A helical surface that mixes charged side chains with small hydrophobic ones poses a double problem: a binder must cover the nonpolar patches while finding partners for any charges it shields from water. The small subunit of exodeoxyribonuclease 7 from Advenella presented such a surface to an antibody Fv. Every structure and binding effect described here, however reasonable it looks, was computed rather than measured.

Target sequence: MTENAKTDTVALPDQFEAALGELESIVTQMEDNSMSLEASIAAYERGVRLARVCQDKLDTAEQQISVLRNNMLVPLGETGSSES

Starting Fv: VH: QVQLVESGGGVVRPGRSLRLSCAASGFTFSNYGFNWVRQAPGKGLEWVAYINSDGSKKYYRDSVKGRFTISRDDSKNTLYLQMNSLRTEDTAVYYCARDAGGLPFLDFGNYEIKVWGLGTTVTVSS VL: DIVMTQSPLSLSVTPGEPASISCRSSQSLLEIDFFTDVDWYLQKPGHSPQLLIYLDSVRSSGVPDRFSGSGSGTEYTLKISRVEAEDVGVYYCMQNSPYSRTFGQGTKLEIK

Antibody residues are marked HC (heavy chain) or LC (light chain) and numbered sequentially along each chain. Residues with neither mark belong to the target. Each trial was built on and compared with the current lead, initially the starting Fv.

Trial 1 combined LC L30Q + LC F34Y + LC L55K. LC L30 had rested on K6, and LC L55 on L12, R49 and R52. LC F34 had touched A5, K6, Y44 and E45, with a backbone hydrogen bond to R49. The combination was predicted to destabilize the complex severely and was discarded. No reliable binding geometry emerged. Making three packing residues more polar may have been too costly, but no single swap could be blamed.

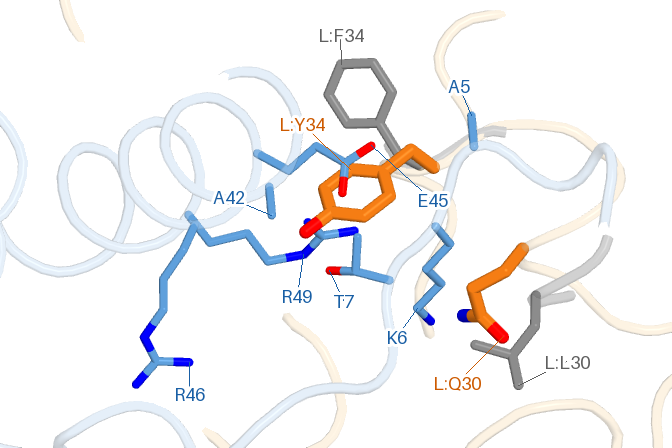
LC F34Y + LC L30Q are overlaid on the earlier pose near K6, E45 and R49, with old side chains gray, new ones orange and target residues blue. Here and below, any dashes link polar atoms that lie close in one sampled model; only those that persist from model to model count as bonds in the text.

Trial 2, LC V58K, replaced a valine lying against L12 and V53. It was expected to hurt and was dropped. The variant could not be placed on the target with confidence, possibly because a charged lysine suited those hydrophobic neighbors poorly.

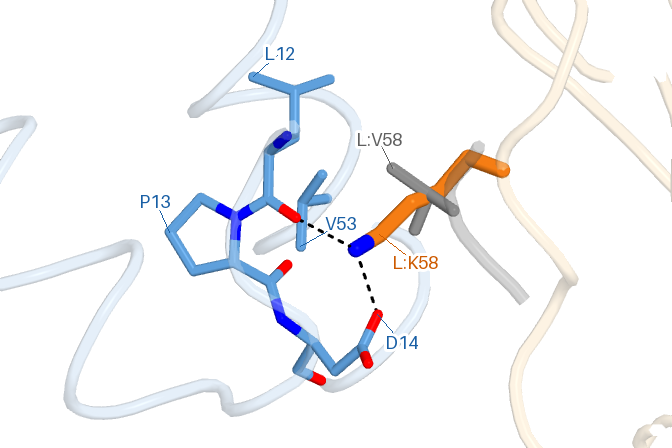
LC V58K is shown with L12, P13, D14 and V53.

In trial 3, HC F108L removed a ring that grazed Y44 and V48. Predicted stability was essentially unchanged, and the current lead stayed. The leucine made no lasting contact and HC L106 left V48, suggesting that these contacts mattered little at this stage.

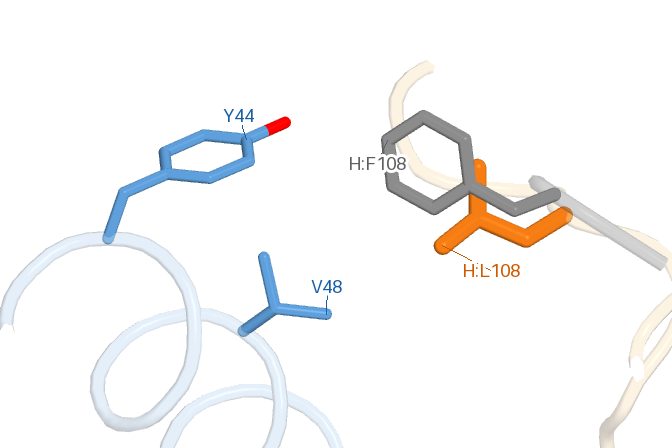
HC F108L is shown with Y44 and V48.

Trial 4, HC G101L, added a side chain in the third heavy-chain binding loop, where glycine had only brushed Q55. This swap was predicted to stabilize the complex and entered the current lead. Leucine packed against Q55 and D59, and HC L103 gained contact with R52, although LC S61 lost its hold on T60. The leucine probably filled vacant space, since even polar residues offer methylene groups to pack against.

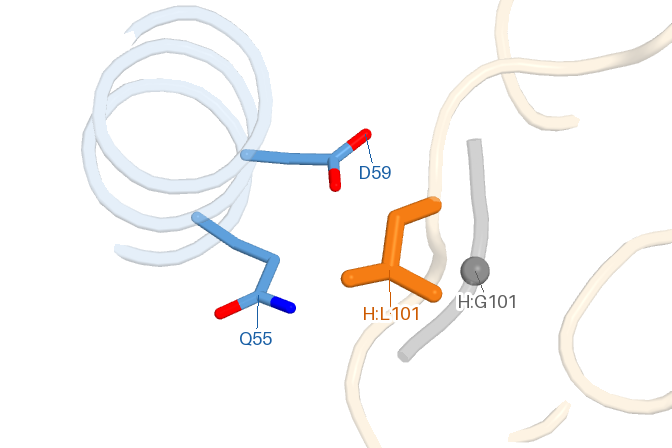
HC G101L is shown with Q55 and D59.

Trial 5 tested LC F35V at a ring that sat on V48. The swap was expected to help and was carried forward. Valine only skimmed R52, and LC L55 lost contact with R49, but LC F34 now covered V48. The smaller residue may have given its aromatic neighbor room to settle.

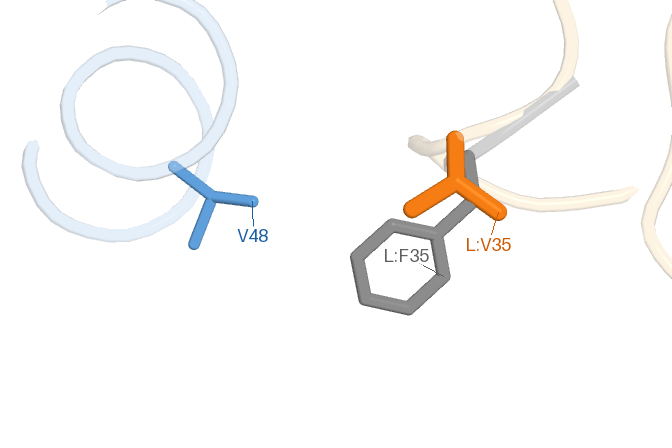
LC F35V is shown with V48.

Trial 6 joined HC L106W + LC R59L + LC S61Y. HC L106 had lightly touched Y44, and LC S61 lay against T60 in the current lead. LC R59 had formed a salt bridge with D14 and a backbone hydrogen bond to K57. Predicted to destabilize the complex, the set was rejected. Tryptophan covered Y44 and V48, while tyrosine packed on T60 and Q64 and hydrogen-bonded to the latter. However, both polar links from LC R59 vanished, and HC F108 came off V48. The added packing apparently did not repay those losses.

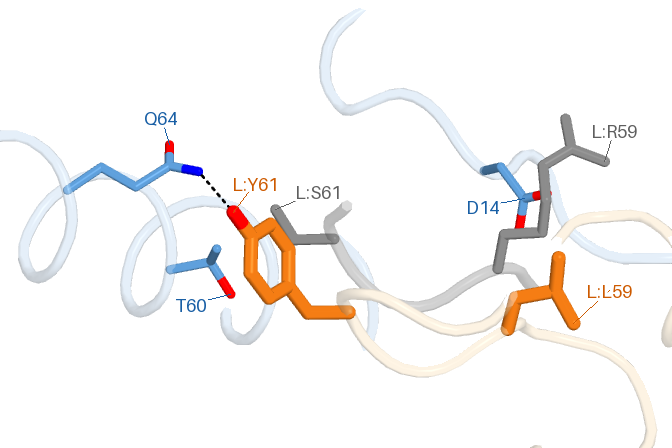
LC S61Y + LC R59L are shown with D14, T60 and Q64.

Trial 7 introduced HC L103P + HC Y111T + LC D37E. All three original residues met R52, the first two by packing and LC D37 by a salt bridge; HC L103 also touched A51 and Q55. Together the swaps were predicted to stabilize the complex, and the variant became the current lead. Each new residue kept the same partners, though HC N110 lost a backbone hydrogen bond to R52. Proline may have stiffened the loop, or glutamate may have reached the arginine more easily, but the contacts did not explain the gain or single out a swap.

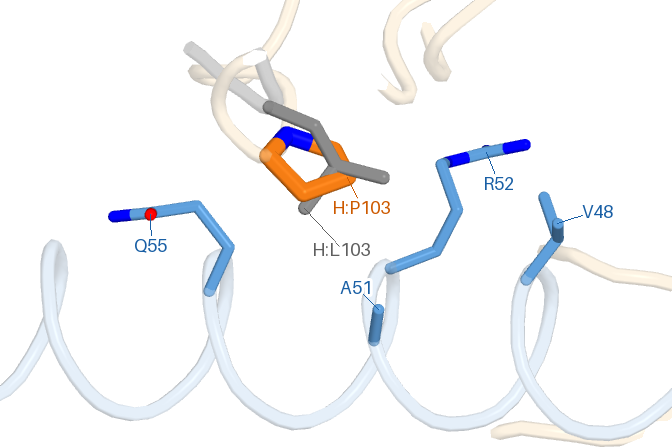
HC L103P is shown with V48, A51, R52 and Q55.

Trial 8, LC I32S, altered a residue with no persistent target contact. It was expected to hurt and was not kept. Serine made no such contact either, so the interface offered no explanation; isoleucine may have supported the shape of its loop.

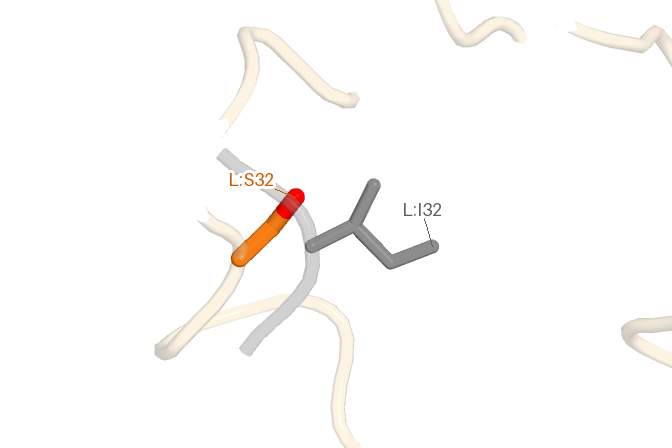
LC I32S is shown with no target residue close enough to draw.

Trial 9 made HC L106H + HC E112D + LC L30I. HC L106 had skimmed Y44, V48 and A51, and LC L30 had packed on K6. HC E112 had paired with R52 while lying near the like charge of target D56. The trio was predicted to destabilize the complex and was set aside. Aspartate kept the salt bridge, but the other two new residues found no steady partner, and the antibody shifted. HC L101 gained R52 and HC F105 gained A51 and R52, while HC Y32 and HC L101 lost D59 and HC P103 lost A51. That rearrangement plausibly outweighed any relief of charge repulsion.

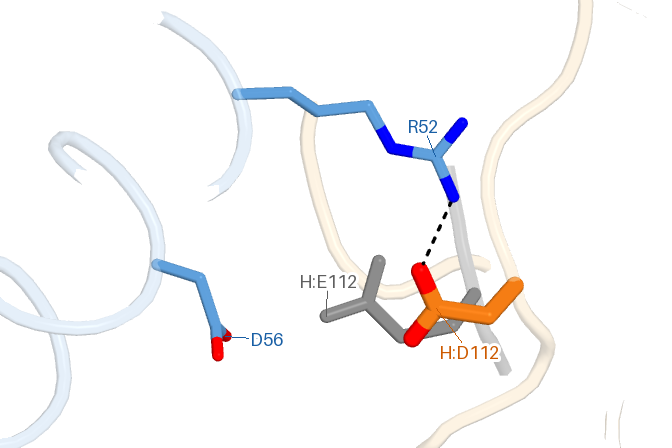
HC E112D is shown with target R52 and D56.

In trial 10, HC T111D + HC E112D + LC D56E changed a threonine packed on R52 and two acids paired with R52 and K6, respectively. These swaps were expected to hurt, so the current lead stood. HC D111 scarcely reached R52, HC D112 kept its bridge, and LC E56 switched to R49. Despite some new contacts elsewhere, the same links to D59 and A51 were lost as in trial 9. An extra carboxylate near target D56 may have unsettled the heavy-chain loop.

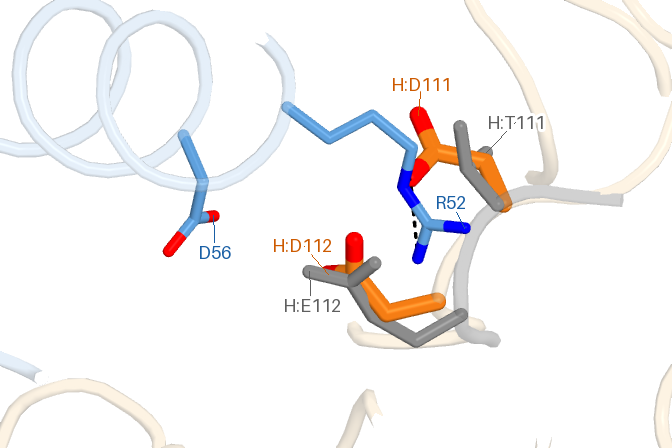
HC E112D + HC T111D are shown with target R52 and D56.

Trial 11 combined HC E112D + LC T36Y + LC R59K. Beforehand, HC E112 bridged to R52, LC T36 grazed K6, and LC R59 held D14 and K57. The variant was predicted to destabilize the complex and went no further. Both salt bridges survived, and LC Y36 gained a backbone hydrogen bond to R49, so the contacts left the result unexplained. The shorter acid, shared with trials 9 and 10, was a suspect.

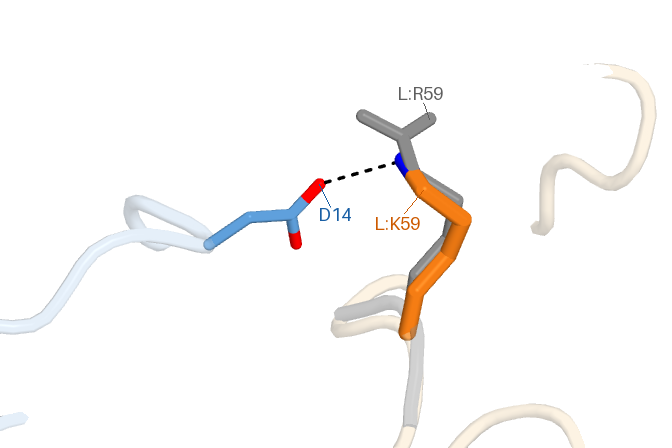
LC R59K is shown with D14.

Trial 12, LC F34L, replaced a residue that covered E45 and V48 and made a backbone hydrogen bond to R49. Expected to hurt, it was rejected. Leucine retained only E45, while LC T36 took up a bond to R49. The broad ring was probably needed to reach V48.

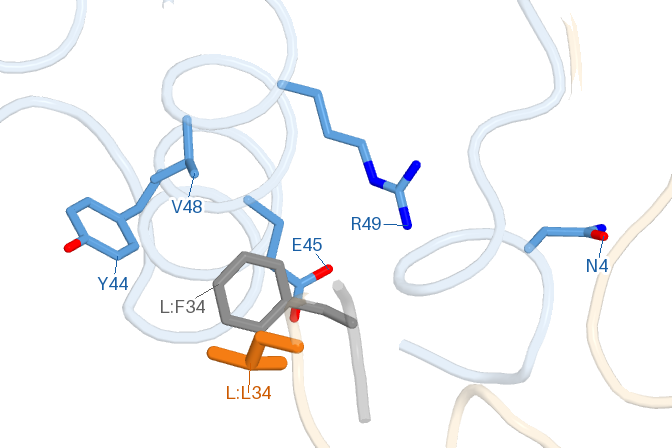
LC F34L is shown with Y44, E45, V48 and R49.

Trial 13 tried HC G26N at a glycine without a regular target partner. The predicted effect was neutral, and the swap was not adopted. Asparagine just reached Q63, presumably too lightly to matter.

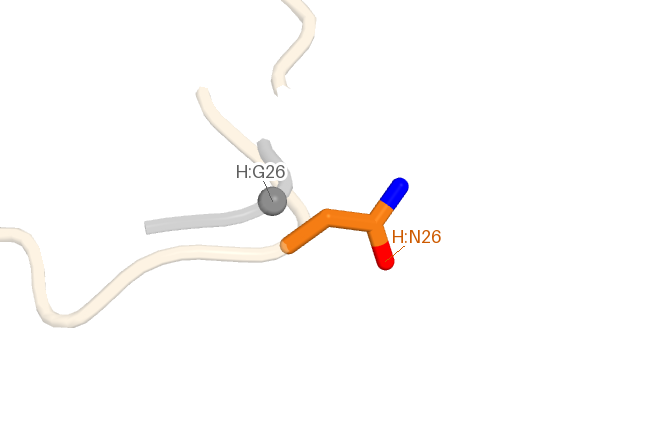
HC G26N is shown with no target residue near enough to include.

In trial 14, HC L101F enlarged the leucine lying on Q55 and D59. This was predicted to destabilize the complex, and leucine stayed. Phenylalanine kept only Q55, and HC P103 lost A51 and R52, although HC L106 gained A51. Taken with trial 4, this suggested a space that glycine underfilled and a rigid ring fitted poorly.

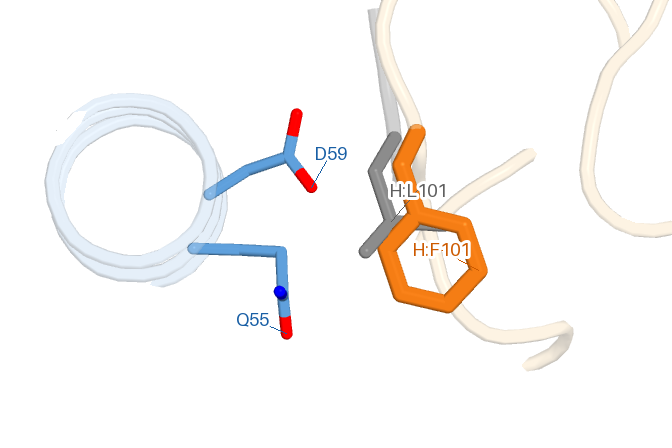
HC L101F is shown with Q55 and D59.

Trial 15, HC T111G, removed a side chain resting on R52. It was expected to hurt greatly and was discarded. Glycine made no steady contact, and the loop's contacts reorganized: HC F105 replaced HC F108 on V48, while HC L106 and HC N110 engaged R52. Threonine likely both supported the arginine and restrained the loop.

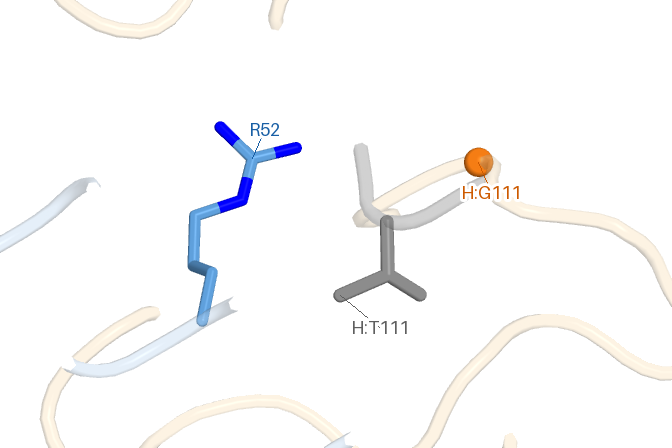
HC T111G is shown with R52.

Trial 16 isolated LC L30I, at the leucine touching K6. It was expected neither to help nor to hurt, and the current lead was retained. Isoleucine packed on D8 instead, apparently an even trade, which pointed toward the heavy-chain swaps as the source of the loss in trial 9.

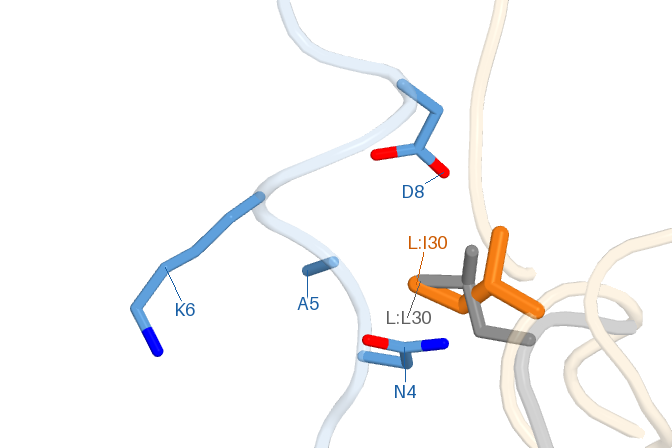
LC L30I is shown with N4, A5, K6 and D8.

The best design overall came from trial 7 and carried HC G101L + HC L103P + HC Y111T + LC F35V + LC D37E. It was predicted to form a far more stable complex than the starting Fv, with a confidently modelled interface.

Final Fv: VH: QVQLVESGGGVVRPGRSLRLSCAASGFTFSNYGFNWVRQAPGKGLEWVAYINSDGSKKYYRDSVKGRFTISRDDSKNTLYLQMNSLRTEDTAVYYCARDALGPPFLDFGNTEIKVWGLGTTVTVSS VL: DIVMTQSPLSLSVTPGEPASISCRSSQSLLEIDFVTEVDWYLQKPGHSPQLLIYLDSVRSSGVPDRFSGSGSGTEYTLKISRVEAEDVGVYYCMQNSPYSRTFGQGTKLEIK

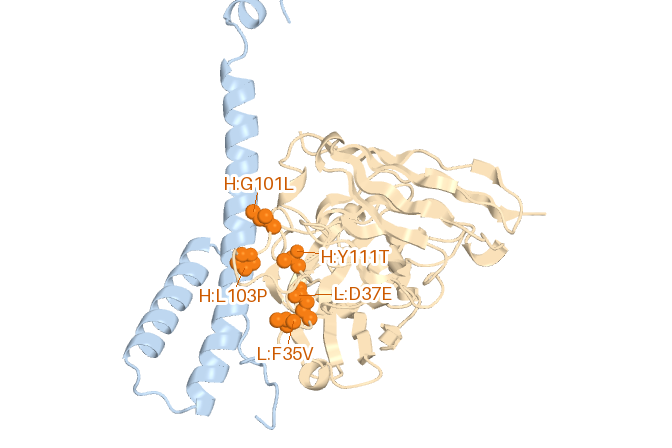
The whole final complex is shown with the target pale blue, the binder pale orange and side chains that differ from the start as orange spheres.

Overall, the predictions favored a binder that surrounded R52 with both charge and packing: glutamates at HC 112 and LC 37, supported by HC P103, HC T111 and LC L55. Along the helix, they favored leucine at HC 101 against Q55 and D59, phenylalanine at LC 34 over V48 with a small neighbor at LC 35, and a nonpolar residue at LC 58 against L12 and V53. Salt bridges from LC R59 to D14, LC D56 to K6, and HC K114 to target D56 completed the modelled interface, though none was tested alone.

The predictions disfavored glycine at HC 111, phenylalanine at HC 101, leucine at LC 34, lysine at LC 58 and serine at LC 32. Shortening HC E112 and replacing LC R59 also looked unfavorable, but only in combinations. On this surface, side chains that fitted alongside their neighbors generally fared better than those that merely added bulk or charge.